# Nanobody substitutions against a DUF2624 family protein

The target is a DUF2624 family protein from Erysipelotrichales.

Target sequence: MNIENELIIYSLKGGCYMTNWQIVNHRLQNLSLHNLKEICYAHNISMEERDLELILQIIKNNPYSIVNEEYTPILFIEISNVTNKATCDKFKPIIEKEYLIH

Starting nanobody, numbered sequentially along the chain, as is the target: QVQLVESGGGLVQPGGSLRLSCAASGFISYFDVLGWFRQDPGKEREFVAALFWSDDIAAYADSVKGRFTISRDNAKNTLYLQMNNPKPEDTAVYYCARMRFRDLGNPNSPDIYWGQGTQVTVSS

A model of the two together, with the target as the first chain:
């Protein structure tokens, strides 16, 4: 099944059509700090709340980078800049295991 | 790892109803999509319905729209498929699946976690 066919079905249930990136961005913008903490806990990753707040803001401000794997290095540079390299490295497995960007 | 156990299959008459359950063990992420696929012997699995764990938005195959309803119970970590007004062509083995949004169009993805399946037979 093509993902575009799933969008048509999904949009009819929601009352309007949404593209694949609109669905991904909708889910990203509704992601909460609580959700992110639960994900970190499930992966045995300890993150400071302030760092998660900064990371969450970066994710929400960069929806185009989230949907395009070729821009993932830019996302990690931004995370490193507002936190640090060690924090970014701790967070990378979350993105990979949860397919957060894809 | 997540394990999925389906139940509730069986024999149903056309125009009746049946509810399938899928009990999930382990962590179900905000980004997960849980759903139902079905398969006739010798054929590929076909999409039936999916539920986005983030916000309970649902998607349905055209063949089941208006008849089937997907839902969940967070307290029991369980996905449901309510099958109303089933037709003989709905006869199949129904599989619960845990996947990501990108996997919805690709039932051959190695990242999909499958249950063992439950048989639904709609008498003619």
């Amino acid at each position: 099944m093509n993902i575009e066919n799933e969008l048509i079905i999904y949009s009819l249930k929601g009352g309007c059509y949404m593209t694949n990136w609109q669905i991904v961005n909708h889910r990203l913008q509704n992601l909460s700090l609580h959700n992110l903490k639960e994900i970190c806990y499930a992966h045995n990753i300890s993150m400071e709340e302030r760092d998660l707040e900064l990371i969450l803001q970066i994710i929400k401000n960069n929806p185009y980078s989230i949907v395009n794997e070729e821009y993932t290095p830019i996302l990690f540079i931004e995370i490193s800049n507002v936190t640090n390299k060690a924090t970014c490295d701790k967070f990378k497995p979350i993105i990979e295991k949860e397919y957060l960007i894809h | 790892q997540v394990q999925l156990v389906e139940s509730g299959g069986g024999l149903v008459q056309p125009g009746g109803s049946l509810r399938l359950s899928c009990a999930a063990s382990g962590f179900i992420s905000y980004f997960d999509v849980l759903g139902w696929f079905r398969q006739d012997p010798g054929k590929e699995r076909e999409f039936v319905a999916a539920l986005f764990w983030s916000d309970d938005i649902a998607a349905y195959a055209d063949s089941v729209k208006g008849r089937f309803t997907i839902s969940r119970d967070n307290a029991k970590n369980t996905l449901y498929l309510q099958m109303n007004n089933p037709k003989p062509e709905d006869t199949a083995v129904y599989y619960c699946a845990r996947m990501r949004f990108r996997d919805l169009g690709n039932p051959n993805s190695p990242d999909i976690y499958w249950g063992q399946g439950t048989q639904v037979t709609v008498s003619s």

All structures and binding effects here are computed estimates that only experiments could confirm.

## F31R

The first candidate replaces F31 in CDR1, whose ring lies against target L28, L31, I39 and L100 while its backbone hydrogen-bonds to target R27. The substitution is predicted to destabilize the complex severely, and no reliable pose emerges. This aliphatic patch probably cannot accommodate a charged group. The starting design remains the parent, the best design so far.

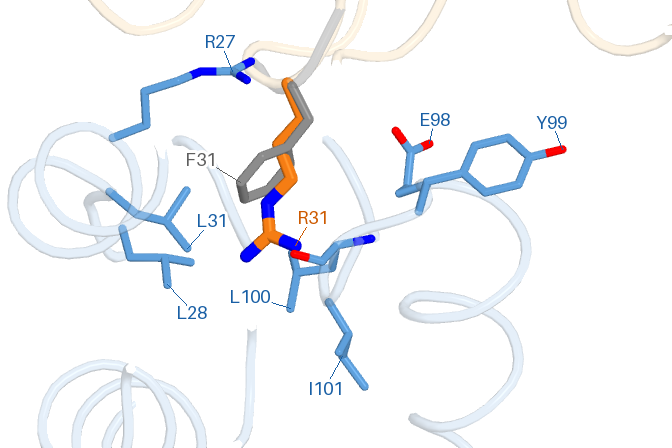
F31R, laid onto the parent's pose near target L28, L31 and L100, with the old side chain gray, the new one orange and target residues blue. Here and below, any dashes link polar atoms that lie close in one sampled model; the discussion ignores those that don't recur across predictions.

## R102L and G105E

In CDR3, R102 touches target Y99 and H102, while G105 has no steady partner. Changing both is computed to be favorable, and this candidate becomes the parent. The pose shifts: L102 keeps the contact with target Y99, and E105 reaches target Y17. Binder D55 trades a hydrogen bond to target H26 for a salt bridge with target R27. The added contacts may outweigh the backbone hydrogen bonds that CDR1 loses, though neither substitution can be credited alone.

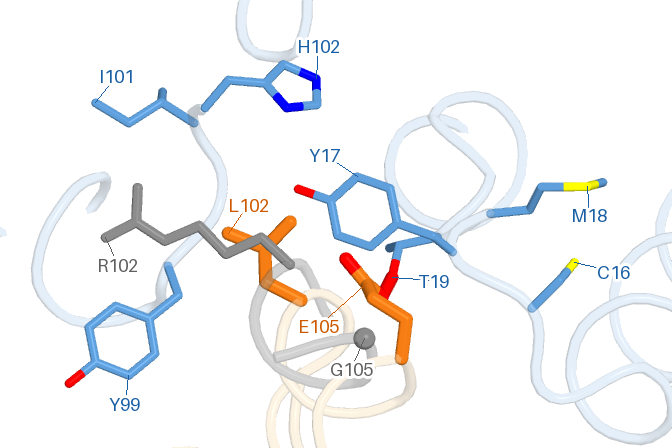
R102L and G105E near target Y17, Y99 and H102.

## F101V

The parent's F101, also in CDR3, rests against target V24 and R27. Valine here is predicted to stabilize the complex and is carried forward. V101 contacts target N20, I23 and V24, its backbone hydrogen-bonds to N20, and neighboring L102 gains target N20 and I101. The smaller side chain plausibly lets the loop settle closer to the target helix.

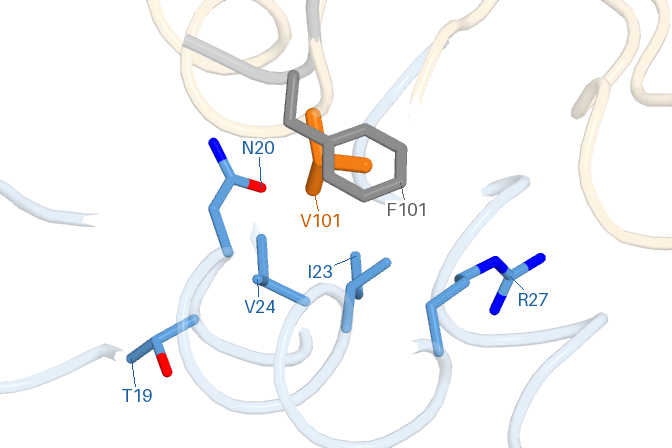
F101V beside target N20, I23, V24 and R27.

## L102G and E105G

Binder L102 now touches target N20, V24, I101 and H102, and E105 touches target N20. Replacing both with glycine is computed to be strongly unfavorable. G102 only grazes N20, G105 has no steady partner, and the shifted pose loses the salt bridge from binder D55 to target R27. Two glycines may leave CDR3 too bare and flexible to hold its place.

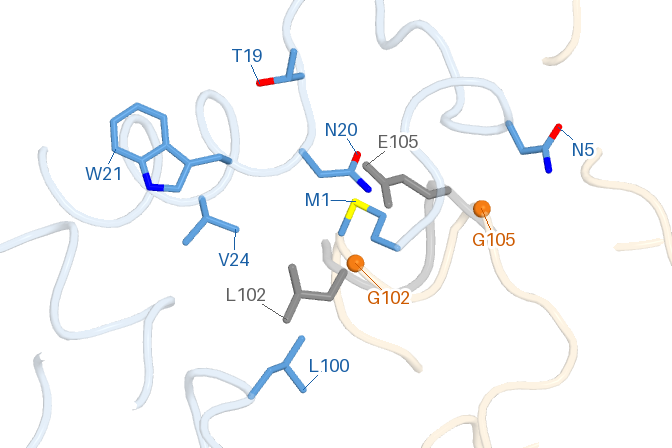
L102G and E105G near target N20, W21 and V24.

## Y30N and F31Q

In CDR1, Y30 lies along target R27, L31 and N35 and hydrogen-bonds to the backbone of target R27 and N30. F31 fills the adjacent patch around target L28, I39 and L100. With amides at both positions, the predicted destabilization is large and the model finds no dependable pose. These smaller, polar side chains probably cannot replace the surface the rings bury.

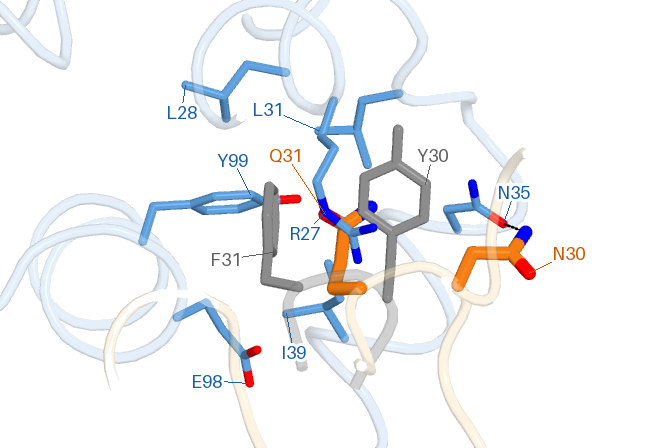
Y30N and F31Q among target R27, L28, L31, N35 and I39.

## A59P and R100F

A59 in CDR2 touches target I9 and L12. R100 in CDR3 lies against target E98 and Y99 and hydrogen-bonds to the backbone of target K97 and E98. This candidate is computed to be highly unfavorable, with no convincing placement. Phenylalanine cannot donate arginine's hydrogen bonds, and proline may distort the backbone; either could be responsible.

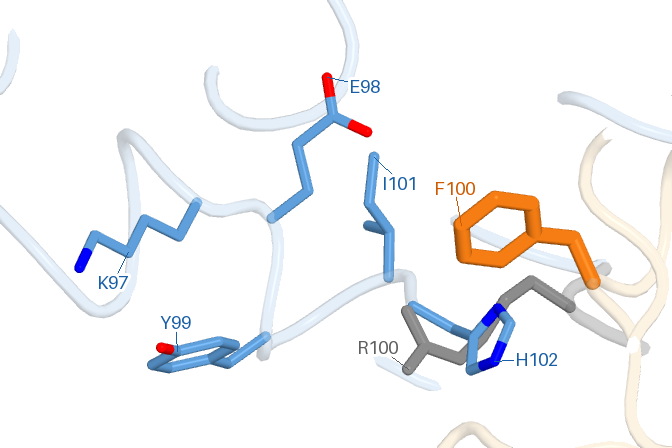
R100F beside target K97, E98 and Y99.

## F31L and E105Y

Leucine replaces F31 in the patch around target L28, L31, I39 and L100, and tyrosine replaces E105 beside target N20. Together they are predicted to destabilize the complex greatly, leaving the pose undetermined. Hydrophobicity alone may not suffice at binder position 31, but the bulky tyrosine could equally be at fault.

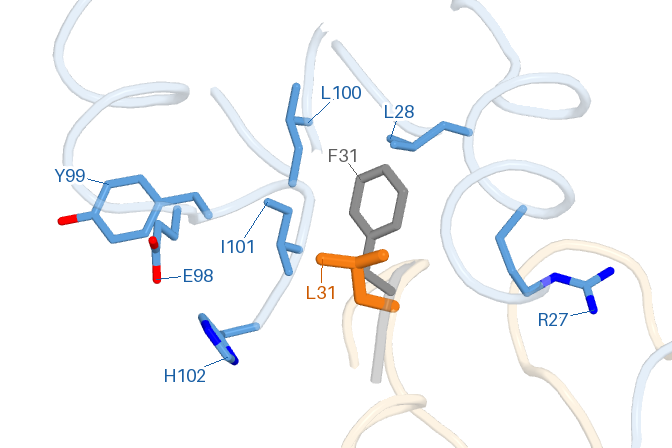
F31L near target R27, L28 and L100.

## F31Y and V101A

This candidate adds a hydroxyl to F31, in that same patch, and trims V101, which contacts target N20, I23 and V24. The computed effect is very unfavorable, and no pose is trustworthy. The hydroxyl may lack a partner among the aliphatic side chains, while alanine offers less surface to the target helix.

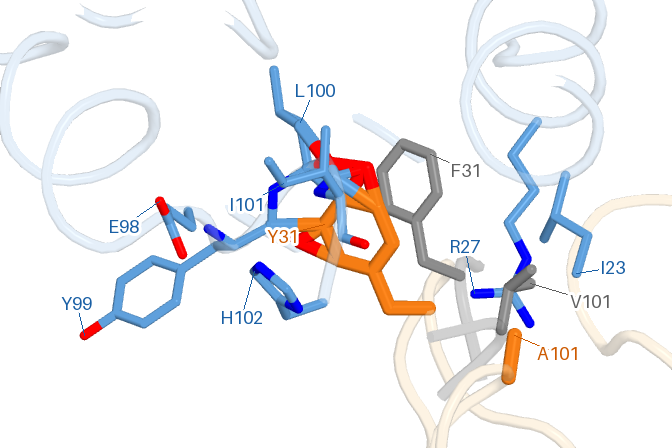
F31Y and V101A near target I23, R27 and L100.

## S29T and F52L

S29 in CDR1 hydrogen-bonds to target E98, and F52 in CDR2 spans target I8, I23 and R27. The pair of substitutions is predicted to destabilize the complex substantially. T29 keeps the hydrogen bond, but L52 reaches only I8, and binder R100 loses its bonds to the target backbone. The missing ring is the likelier cause, since it bridges two target helices, though it is not tested alone.

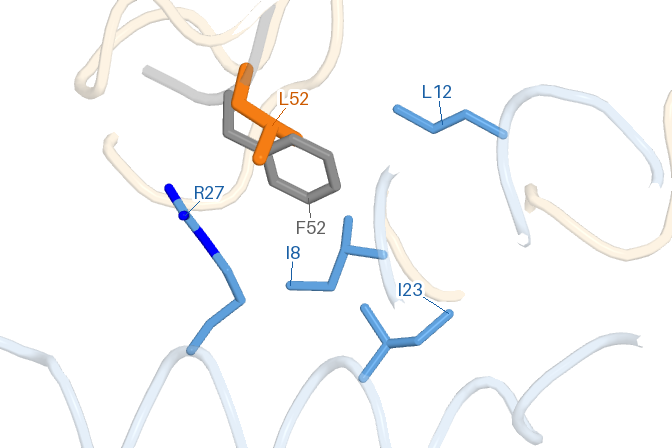
F52L with target I8, L12, I23 and R27.

## F31Q and E105H

Glutamine takes the place of F31 among the target's leucines, this time with histidine replacing E105 next to target N20. The result is computed to be strongly unfavorable, without a credible pose. A polar group in the hydrophobic patch is again a plausible cause, although histidine may contribute.

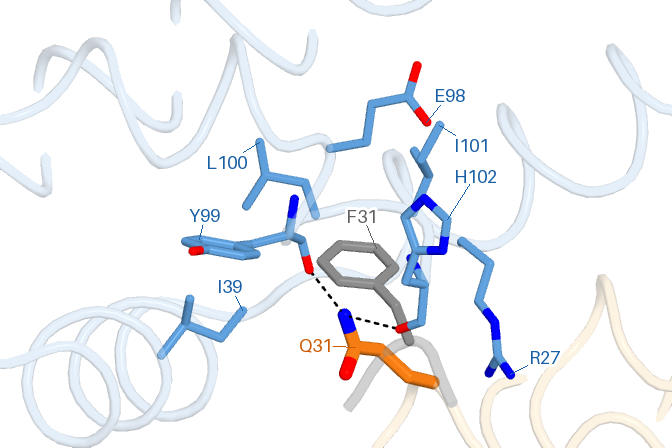
F31Q near target R27, I39 and L100.

## Y30F

Only a hydroxyl is removed here, from the tyrosine that hydrogen-bonds to the backbone of target R27 and N30. The complex is predicted to be severely destabilized, and the nanobody has no well-defined position. Because the ring is retained, the hydroxyl's bonds appear to be central to anchoring CDR1.

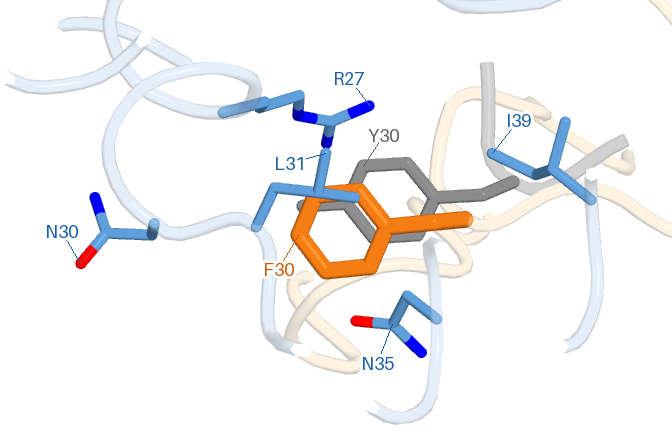
Y30F beside target R27, N30, L31 and N35.

## L102G

This candidate removes just the leucine side chain that touches target N20, V24, I101 and H102. The change is computed to be about neutral, and the parent is kept. G102 makes no steady contact, and binder R100 and V101 each lose a hydrogen bond, so the contacts do not explain the tolerance. The earlier double-glycine penalty probably comes from E105G or from the combination.

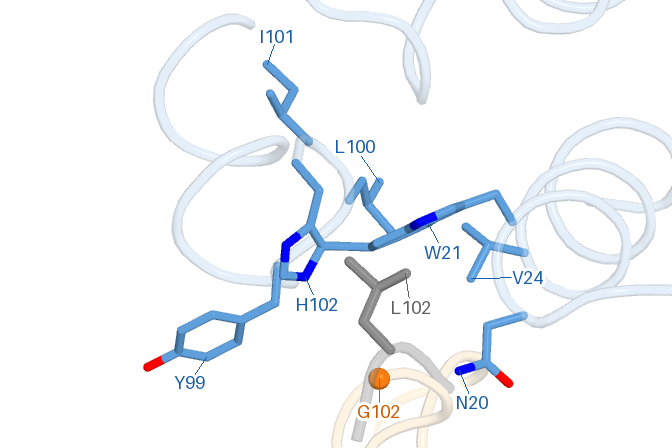
L102G near target N20, V24, I101 and H102.

## F27V and I57P

F27 in CDR1 covers target E38, I39 and A42, while I57 in CDR2 touches target N5. These substitutions are predicted to destabilize the complex. V27 retains only A42, and P57 just brushes target N2 and N5. As the pose shifts, the salt bridge to target R27 passes from binder D55 to D56. Reduced packing in both loops may account for the loss.

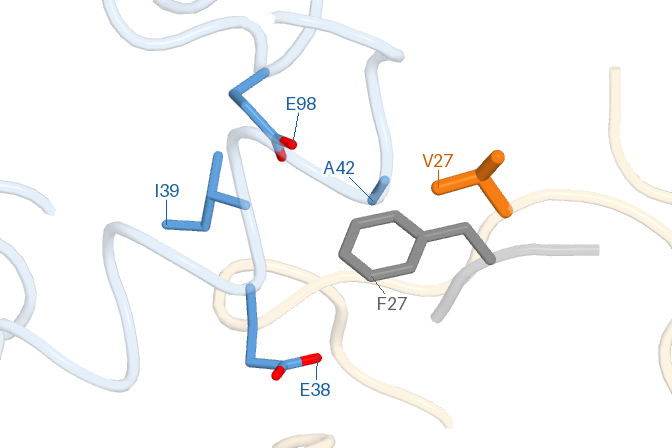
F27V beside target E38, I39 and A42.

## E105N and D111S

In CDR3, E105 touches target N20 and D111 hydrogen-bonds to target Y99. Replacing both acids is computed to be favorable, making this candidate the parent. In the shifted pose, N105 nestles against target S11 and G14 and hydrogen-bonds to target N20 and the backbone of target G15. S111 hardly reaches Y99, which binder D103 now contacts. An amide, able to donate as well as accept hydrogen bonds, seems suited to this loop, though D111S may share the credit.

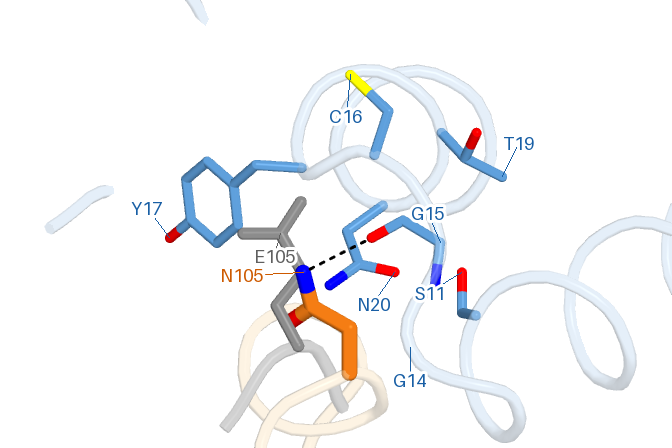
E105N with target S11, G14, G15 and N20.

## F31Y and V101G

Tyrosine again replaces F31 in the patch around target L28 and L100, while glycine replaces V101 against target N20, I23 and V24. A large destabilization is predicted, with no reliable pose. As with F31Y and V101A, a buried hydroxyl and lost CDR3 packing are both possible causes.

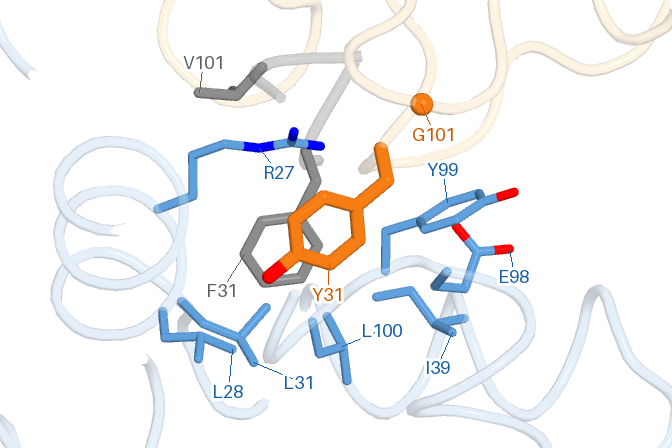
F31Y and V101G, with target L28, L31, I39 and L100.

## F27Q and Y30D

Two CDR1 rings are exchanged: F27, over target E38, I39 and A42, and Y30, bonded to the backbone of target R27 and N30. The candidate is computed to be highly unfavorable and cannot be placed with confidence. Aspartate is short and cannot normally donate hydrogen bonds, so the tyrosine's anchor is probably lost, and glutamine may compound this.

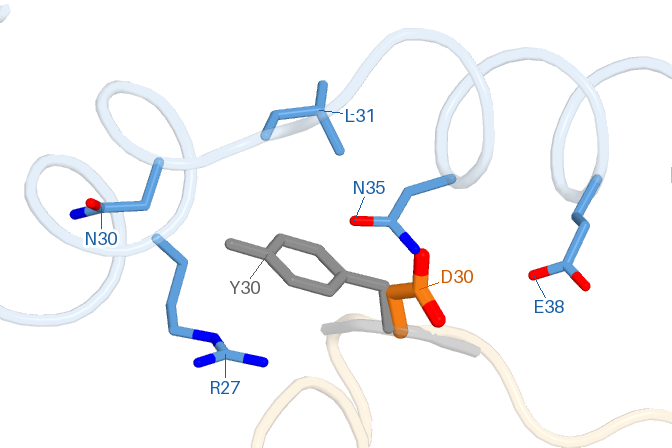
Y30D, laid onto the parent's pose near target R27, N30, L31 and N35.

## A58L

A58 in CDR2 hydrogen-bonds through its backbone to target N5. Leucine is predicted to destabilize the complex greatly. The pose shifts, L58 only skims target I9 and Y10, and the bond to N5 disappears, as does the one from binder N105 to target N20. The larger side chain may prevent the close approach that the backbone bond requires.

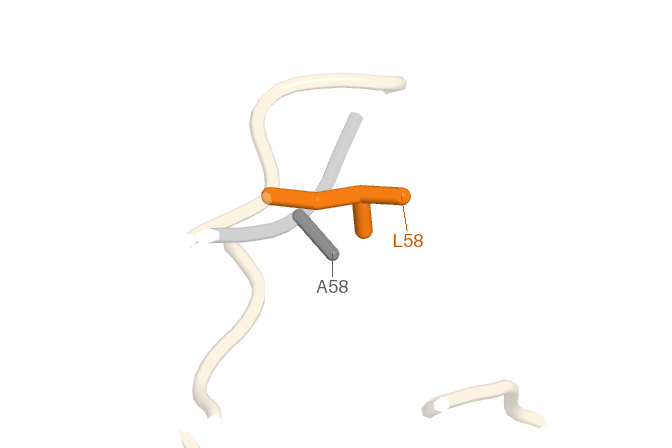
A58L, with the parent laid onto the new pose and no target residue near enough to draw.

## Y30R and D103N

Arginine replaces Y30 alongside target R27, L31 and N35, and asparagine replaces D103, which touches target Y99 from CDR3. The computed outcome is strongly unfavorable, with no settled pose. Arginine can donate hydrogen bonds, but it lacks tyrosine's rigid geometry and puts positive charge beside target R27. The part played by D103N is unresolved.

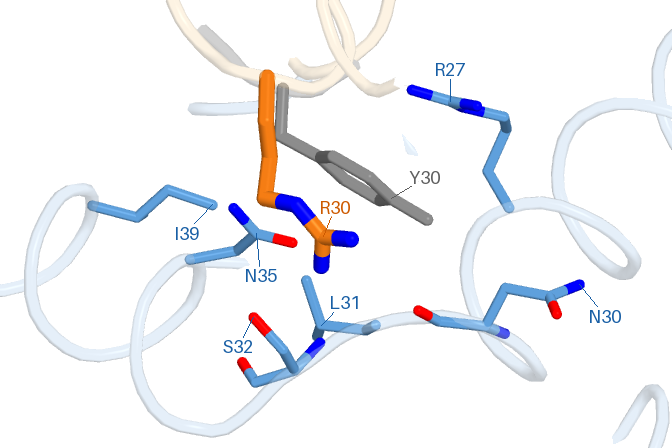
Y30R, laid onto the parent's pose near target R27, N30, L31 and N35.

## What the target wants from a binder

The best design carries F101V, R102L, G105N (by way of glutamate) and D111S. It is predicted to form a far more stable complex than the starting nanobody, with a confidently modelled interface.

Final sequence: QVQLVESGGGLVQPGGSLRLSCAASGFISYFDVLGWFRQDPGKEREFVAALFWSDDIAAYADSVKGRFTISRDNAKNTLYLQMNNPKPEDTAVYYCARMRVLDLNNPNSPSIYWGQGTQVTVSS

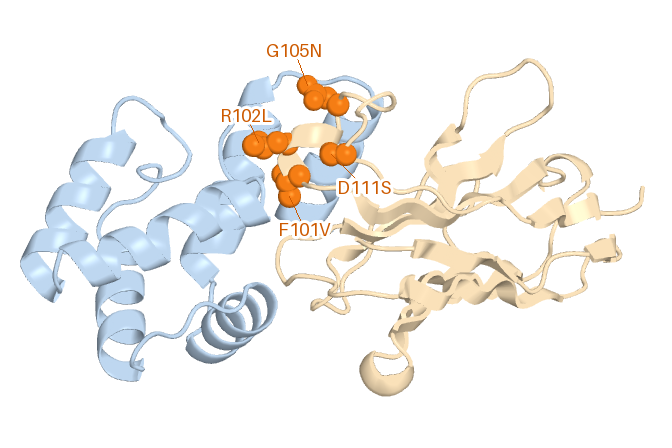
The final complex, with the target pale blue, the binder pale orange and side chains that differ from the start as orange spheres.

The predictions favor keeping the aromatic residues of CDR1. Binder position 30 needs tyrosine, apparently for its hydroxyl's bonds to the target backbone. Position 31 favors phenylalanine against target L28, L31, I39 and L100: every candidate altering it fares much worse, although only arginine is tested alone. F27 extends the packing to target I39 and A42.

In CDR2, the models favor a small residue at 58 and, less certainly, a ring at 52 bridging target I8 and I23, with D55 pairing with target R27. Framework F37 and F47 also contact target L12, but are untested.

In CDR3, the preferred arrangement has R100 bonding to the target backbone at K97 and E98, a compact valine at 101 against target I23 and V24, and asparagine at 105 bonding to target G15 and N20. L102 touches a broad surface yet is dispensable in the parent where it is removed alone.

The predictions argue against charge at binder position 31, loss of the Y30 hydroxyl, bulk at 58, and glycines at both 102 and 105.